# An antibody Fv against the acyltransferase YncA

The surface covered by this antibody Fv spanned helices, strands and loops of the L-amino acid N-acyltransferase YncA from Halobacillus, mixing aromatic and aliphatic patches with charges of both signs. Every complex described here was modeled, and every binding outcome was a prediction rather than a measurement.

Target sequence: MKIRKAKPEDVPAIAKVHVDAWLETYRGIVPDPYLNRLSYKKRERLWEENIKKYNISVIETEEDGVFGFATWDGGSSGGEYDSELSSLYILKKYHRQGAGRLLLSSTFRELKERGHRNLVVKVLSENPARYFYEKMGAEKVEEVSISVEGKRIMETIYSWKIDGREY

Starting Fv: VH: EVQLVESGGGLVQPGGSLRLSCAASGLTLSNYNMSWVRQAPGKGLEWVSVFHRDSLIGNADSVKGRFTISRDNSKNTLYLQMNSLRAEDTAVYYCARGSSSSGLDVWGQGTTVTVSS VL: DIQMTQSPSSLSASVGDRVTITCRASQSIGDMLNWYQQKPGKAPKLLIYAASSLQSGVPSRFSGSGSGTDFTLTISSLQPEDFAIYYCQELDYLQYDSTFGPGTKVDIK

The two are predicted to dock like this:
Amino acid sequence: MKIRKAKPEDVPAIAKVHVDAWLETYRGIVPDPYLNRLSYKKRERLWEENIKKYNISVIETEEDGVFGFATWDGGSSGGEYDSELSSLYILKKYHRQGAGRLLLSSTFRELKERGHRNLVVKVLSENPARYFYEKMGAEKVEEVSISVEGKRIMETIYSWKIDGREY
Amino acid sequence: EVQLVESGGGLVQPGGSLRLSCAASGLTLSNYNMSWVRQAPGKGLEWVSVFHRDSLIGNADSVKGRFTISRDNSKNTLYLQMNSLRAEDTAVYYCARGSSSSGLDVWGQGTTVTVSS
Amino acid sequence: DIQMTQSPSSLSASVGDRVTITCRASQSIGDMLNWYQQKPGKAPKLLIYAASSLQSGVPSRFSGSGSGTDFTLTISSLQPEDFAIYYCQELDYLQYDSTFGPGTKVDIK
Repeated sequence: MKIRKAKPEDVPAIAKVHVDAWLETYRGIVPDPYLNRLSYKKRERLWEENIKKYNISVIETEEDGVFGFATWDGGSSGGEYDSELSSLYILKKYHRQGAGRLLLSSTFRELKERGHRNLVVKVLSENPARYFYEKMGAEKVEEVSISVEGKRIMETIYSWKIDGREY
Repeated sequence: EVQLVESGGGLVQPGGSLRLSCAASGLTLSNYNMSWVRQAPGKGLEWVSVFHRDSLIGNADSVKGRFTISRDNSKNTLYLQMNSLRAEDTAVYYCARGSSSSGLDVWGQGTTVTVSS
Repeated sequence: DIQMTQSPSSLSASVGDRVTITCRASQSIGDMLNWYQQKPGKAPKLLIYAASSLQSGVPSRFSGSGSGTDFTLTISSLQPEDFAIYYCQELDYLQYDSTFGPGTKVDIK
């Protein structure tokens, strides 16, 4: 498996991973009416807008192509945190093979090279991926609630300090 | 008290640029989906752009490639950079907060943009 | 893309009348529909969210109903201050786009 910077040609693959990862992860957490409205085409349009504006890494194999991606934003850093991990998605078929660690470690390297001091991530509290962030050394900052299709859903906010440590 | 205050509107020629600001008080912008909504004279409401709390953005097709939403967390301020302005961009521009319940529950007073030669 | 329509485009009614405004989405949006009131020269005001939930501080004469594609805003007893334009909007907290309906103007005779 190989990590590289995303290219505009990756938009369809990133969109597919985004939708498929949501459907694989969020059944029972996010209301079914929302999940049923997810659209590959709408996600392609989202990523067309965002592909050049944000820092995006993809992870791929020769056999299956792009199966995961990570995005981060440090352009509006200020306040308490100076960068945010806005996406980290890996198809379930590739879970527990170190792909998440590779993507996140690559992100930390880029943040350190650019002089960022910290990274925050927001994750639905019922998403098992939160334990991956804890295993990678994230510290819990806050829990907040949001409403989706009338359901109150909890969200946990984690942070890392970018201080030379290997994560 | 929660407030949103837009500024930066004015008269501009076609092809020109303008940057709108939305200063927030009583709320932390990064905790909410923040939108720009516009209304041309005598017309209805049109959603323009969102800065989502996950830091991704969305733009309406009518403004894609011309408008850029951004957020400065240290100033608790949302921006809309409008380039290549056209007469049809003439409108009152509102900044609005998406509540945790999904409605736009806080609105600014609006700032007027007039694109005219 | 979701298209939103509203009916009627305008109406006139007397104080005390029951007023019904409809909104239709081109595809199912579940209950992710909001209603706004806008008075001349003012910013819009959220009335109803999630199809039927009354926003805090909104008078109880306003109510919303519907799901899927067909939605209704009802004013049970029209008051003089209800002269306004009413907009529906599809929007979910997790979405990156939104569409407003074209509006319904309510004039008081």

Numbering runs sequentially along each chain and follows no antibody convention. Each round mutated the best design so far, called the reference.

## Round 1: heavy-chain R53Y and light-chain Q95W

This variant was predicted to bind far worse than the starting design. Heavy-chain Arg53, in CDR-H2, had formed a salt bridge with target Glu155 and a backbone hydrogen bond to target Lys122; the uncharged tyrosine kept neither. Tryptophan at light-chain 95 found no lasting partner, and the Fv moved on the target. Both mutations were discarded.

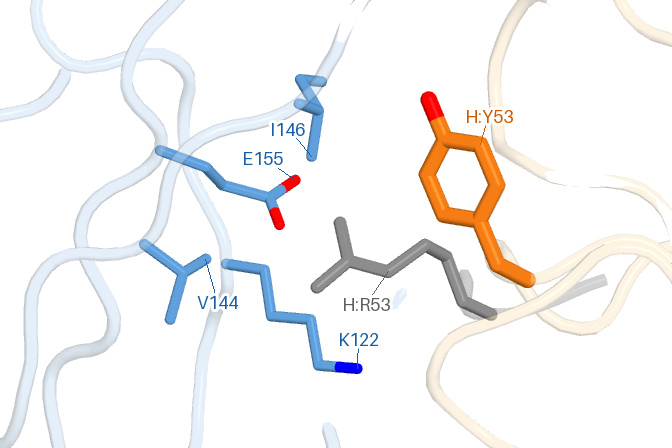
Heavy-chain R53Y near target Lys122 and Glu155, with the old side chain gray, the new one orange and target residues blue. These views use one predicted model apiece and draw its polar contacts as dashes; the text goes by what most predictions agree on, which may be fewer bonds.

## Round 2: heavy-chain L56V and light-chain G30F

Against the reference, this pair lowered predicted affinity. Heavy-chain Leu56 had rested against target Trp47, Asn50 and Tyr54. The shorter valine kept Trp47 and met Leu46 but lost the other two, suggesting that reach mattered. Light-chain Phe30 found target Pro33, yet the pair was dropped.

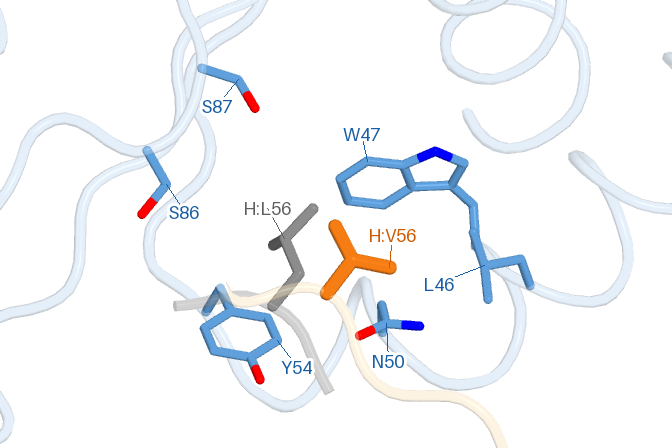
Heavy-chain L56V among target Leu46, Trp47, Asn50 and Tyr54.

## Round 3: light-chain Q95D

Following Q95D, predicted binding was essentially unaltered. Glutamine and aspartate at this CDR-L3 position both only grazed target Tyr34 and Arg37, and the added charge formed no salt bridge. The reference stood.

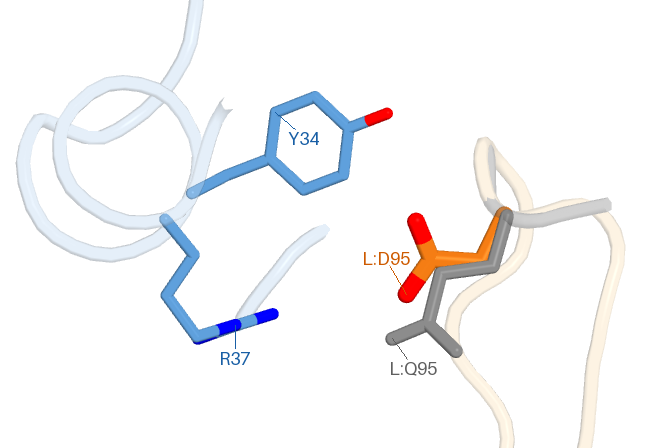
Light-chain Q95D beside target Tyr34 and Arg37.

## Round 4: heavy-chain D105N and light-chain L94P

This form of the Fv gripped the target less tightly in the model. Heavy-chain 105 stayed out of contact. Light-chain Leu94 had nestled among target Trp22, Tyr34 and Val148; proline retained only Tyr34, and its backbone hydrogen bond went to target Arg43 instead of Tyr34. Lost hydrophobic contact was a plausible cause, and neither mutation was kept.

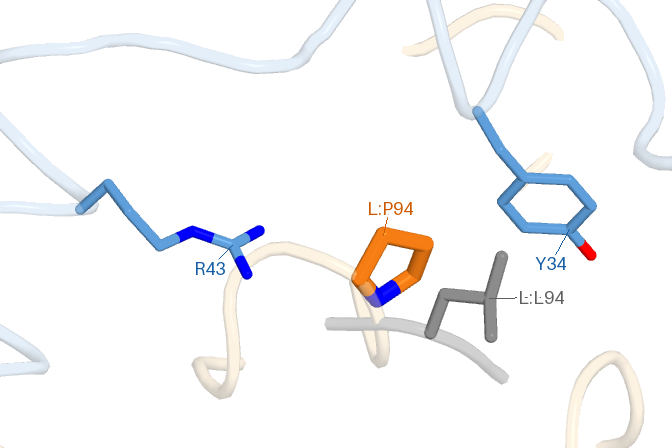
Light-chain L94P near target Tyr34 and Arg43, with the old binder superimposed on the new pose.

## Round 5: heavy-chain D54N and S100T, light-chain D92E

Compared with the reference, this triple mutant was predicted to bind more strongly. The longer light-chain Glu92 gave up the aspartate's salt bridge to target Arg37 but reached Val148 and hydrogen-bonded to the backbone of Glu149. Heavy-chain Thr100 preserved the serine's contact with target Ile146 and its backbone pairing with Ser147, while heavy-chain Asn54 remained peripheral. No mutation could be credited alone, and all three entered the new reference.

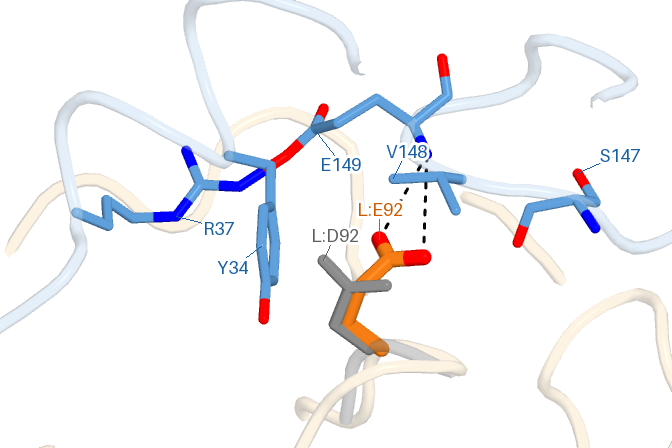
Light-chain D92E with target Tyr34, Arg37, Val148 and Glu149.

## Round 6: heavy-chain I57Y and light-chain E92N

The model pointed to a probable loss in affinity for this pair. Heavy-chain Tyr57 kept the isoleucine's contacts with target Asn50 and Lys53 and added Glu49. The shorter light-chain Asn92, however, held only target Tyr34, and its neighbors lost their hold on target Ile146 and Val148. That retreat may have outweighed the gain, and both mutations were set aside.

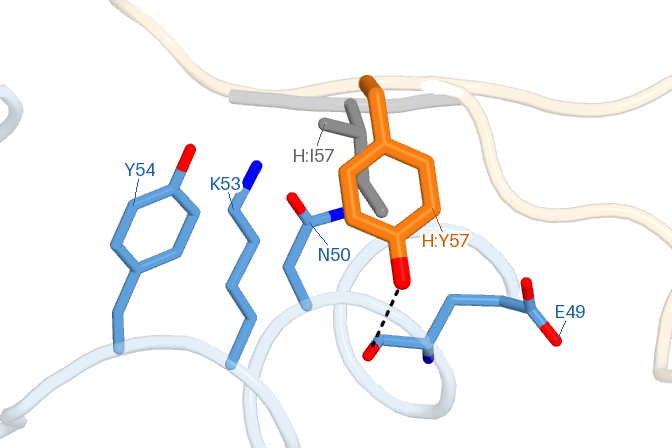
Heavy-chain I57Y beside target Glu49, Asn50 and Lys53.

## Round 7: heavy-chain S30R and light-chain Y93R

For this variant, the modeled interface bound far worse. Heavy-chain Arg30 kept the backbone hydrogen bond to target Lys122 but brought a positive charge close to that lysine. Light-chain Arg93 left target Ile146, where the tyrosine had lain, for Trp22. The Fv settled differently, losing its backbone pairing with target Ser147. Either arginine could have been responsible, and neither was retained.

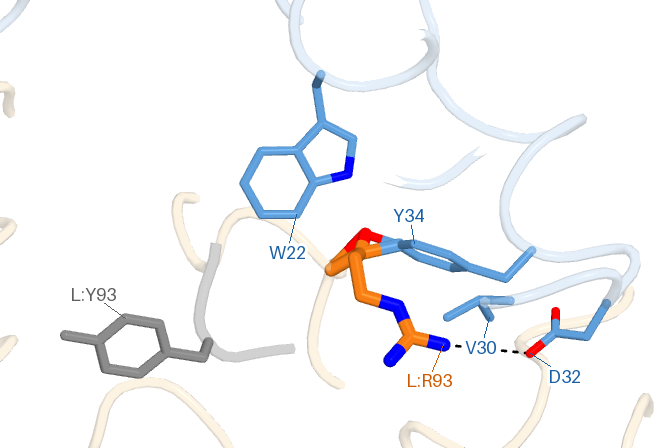
Light-chain Y93R near target Trp22 and Tyr34, with the old binder superimposed on the new pose.

## Round 8: heavy-chain R53K

Relative to the reference, R53K lowered predicted affinity. Lysine preserved both the salt bridge to target Glu155 and the hydrogen bond to target Lys122, so the contacts did not explain the loss. Arginine's broader guanidinium group may have fitted better, and it stayed.

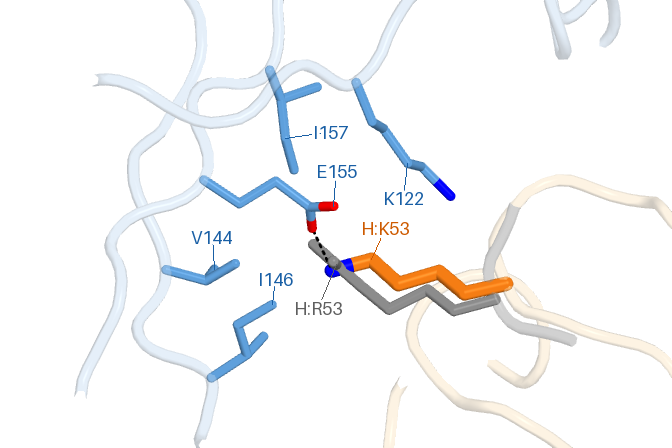
Heavy-chain R53K with target Lys122 and Glu155.

## Round 9: light-chain L94F

After L94F, predicted binding was enhanced. Phenylalanine kept the leucine's contacts with target Trp22, Tyr34 and Val148 and extended to Val30, Leu124 and Ile146. The larger ring apparently filled this hydrophobic pocket more completely, and the variant became the reference.

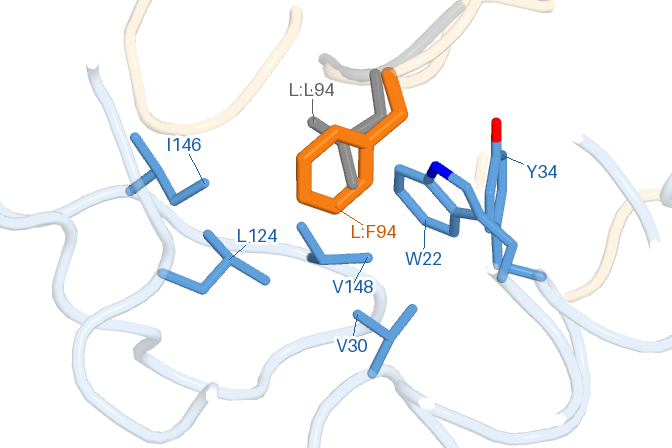
Light-chain L94F among target Trp22, Val30, Tyr34, Leu124, Ile146 and Val148.

## Round 10: light-chain G30H

The G30H form was predicted to hold the target about as tightly as the reference. Where this CDR-L1 glycine had hardly made contact, histidine met target Pro33 and hydrogen-bonded to Glu149. Other light-chain contacts with target Val30, Arg37 and Glu149 lapsed, perhaps canceling the benefit. Glycine was retained.

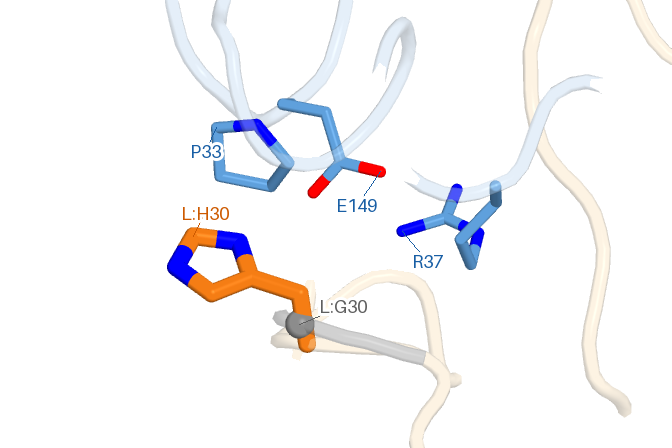
Light-chain G30H near target Pro33, Arg37 and Glu149.

## Round 11: light-chain D97S

Set beside the reference, D97S was far weaker in predicted binding. Light-chain Asp97 had formed a salt bridge with target Lys42, which the short, neutral serine could not replace. Other CDR-L3 contacts, with target Leu124 and Val148, also disappeared, suggesting that the bridge helped seat the whole loop. Aspartate stayed.

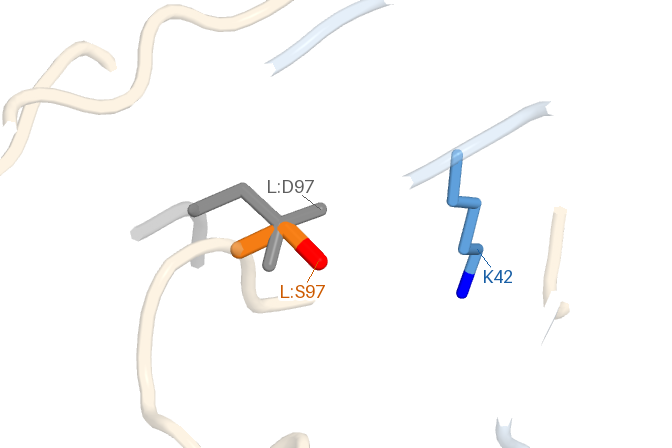
Light-chain D97S opposite target Lys42.

## Round 12: heavy-chain T100G, light-chain G30A and Y93R

The prediction for these mutations was a large loss in affinity. Glycine at heavy-chain 100, in CDR-H3, surrendered both the contact with target Ile146 and the backbone pairing with Ser147. Light-chain Arg93 only brushed target Ile146, while light-chain Ala30 met target Pro33. Uncovering Ile146 from both chains probably contributed, and all three were rejected.

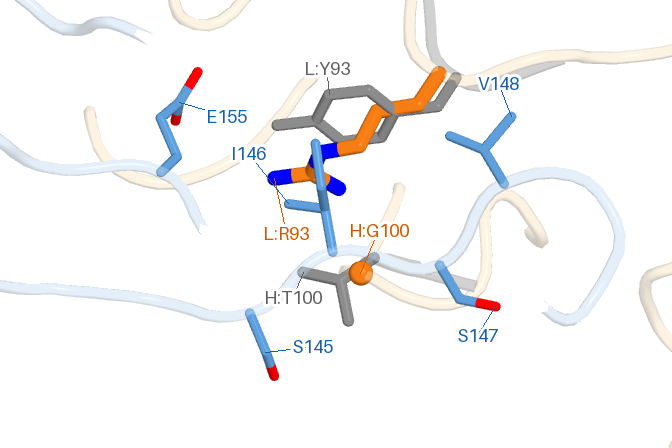
Heavy-chain T100G and light-chain Y93R along target Ser145, Ile146, Ser147 and Val148.

## Round 13: heavy-chain S30W and light-chain Q95D

For this double mutant, the interface was predicted to bind better. Heavy-chain Trp30, in CDR-H1, kept the serine's backbone hydrogen bond to target Lys122 and laid its indole against Tyr81, Val120 and Lys122. Light-chain Asp95 exchanged the glutamine's hydrogen bond to target Arg37 for one to Tyr34. Q95D alone had been neutral on an earlier background, which pointed to the tryptophan without proving its role. Both joined the reference.

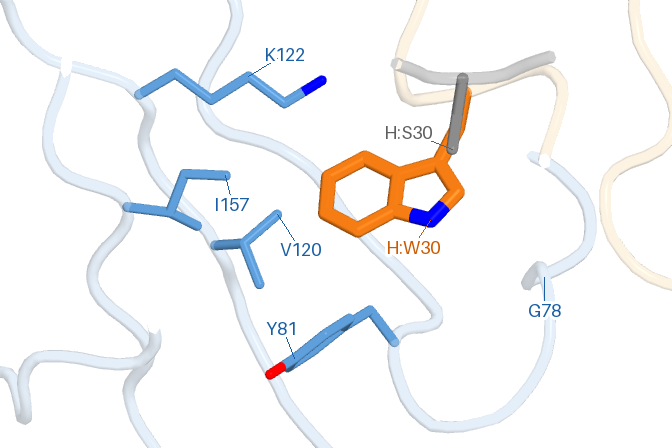
Heavy-chain S30W against target Tyr81, Val120 and Lys122.

## Round 14: heavy-chain F51Y, light-chain I29F and D31P

Together these mutations left predicted affinity near that of the reference. The added hydroxyl of heavy-chain Tyr51 hydrogen-bonded to target Asp73, light-chain Phe29 gained a backbone hydrogen bond to target Arg37, and light-chain Pro31 removed a negative charge beside target Glu149. Lost contacts with target Val30, Tyr34 and Ser86 may have offset these gains. None was adopted.

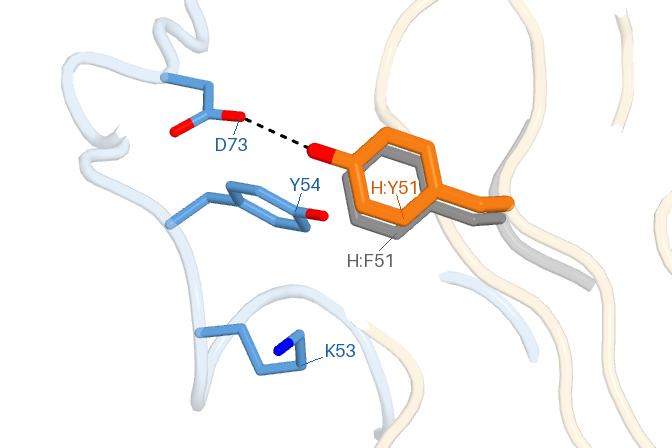
Heavy-chain F51Y near target Lys53, Tyr54 and Asp73.

## Round 15: light-chain S28W

With S28W, modeled binding remained much the same. Tryptophan, like serine, merely skimmed target Arg37, so its bulk apparently found nothing to fill. The reference was unchanged.

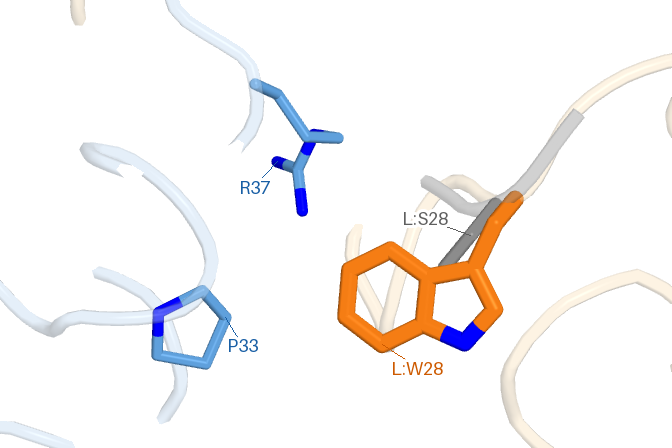
Light-chain S28W near target Pro33 and Arg37.

## Round 16: light-chain I29P, F94L and Y96I

This form was predicted to grip the target less tightly. Light-chain Pro29 stayed at the margin, and Ile96 touched target Leu46 as the tyrosine had. Restoring light-chain Leu94 gave up target Val30 and Ile146, a likely cause given the isolated comparison in round 9. The mutations were discarded.

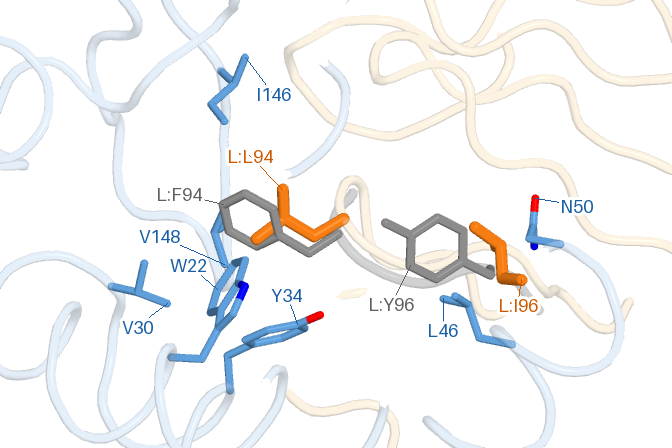
Light-chain F94L and Y96I with target Trp22, Val30, Tyr34, Leu46, Ile146 and Val148.

## The resulting design

The best design was the reference from round 13, predicted to bind far better than the starting Fv through a confidently modeled interface. It carried heavy-chain S30W, D54N and S100T and light-chain D92E, L94F and Q95D.

Final Fv: VH: EVQLVESGGGLVQPGGSLRLSCAASGLTLWNYNMSWVRQAPGKGLEWVSVFHRNSLIGNADSVKGRFTISRDNSKNTLYLQMNSLRAEDTAVYYCARGSTSSGLDVWGQGTTVTVSS VL: DIQMTQSPSSLSASVGDRVTITCRASQSIGDMLNWYQQKPGKAPKLLIYAASSLQSGVPSRFSGSGSGTDFTLTISSLQPEDFAIYYCQELEYFDYDSTFGPGTKVDIK

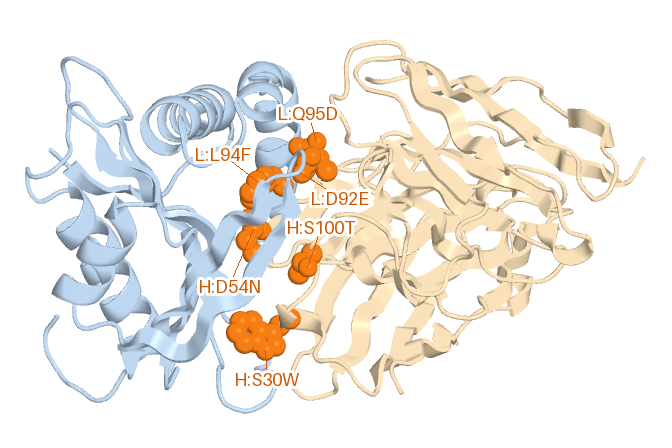
The whole final complex, with the target pale blue, the binder pale orange and side chains that differ from the start as orange spheres.

## What the target asked of a binder

The predictions favored large aromatic side chains where the target offered nonpolar surface. The clearest case was phenylalanine at light-chain 94, in the pocket lined by target Trp22, Val30, Tyr34, Ile146 and Val148. Tryptophan at heavy-chain 30, against target Tyr81 and Val120, was probably another. They also favored two salt bridges: light-chain Asp97 with target Lys42, and heavy-chain Arg53 with target Glu155, where even lysine fell short.

Evidence from combined mutations was less certain. It supported threonine at heavy-chain 100 and tyrosine at light-chain 93 over target Ile146, backbone pairing with target Ser147, leucine at heavy-chain 56 against target Trp47 and Tyr54, and glutamate at light-chain 92.

The predictions argued against breaking either salt bridge or shrinking light-chain 94 and, more tentatively, against glycine at heavy-chain 100 or arginine at heavy-chain 30 or light-chain 93. Extra bulk or hydrogen bonds in CDR-L1 brought no predicted gain.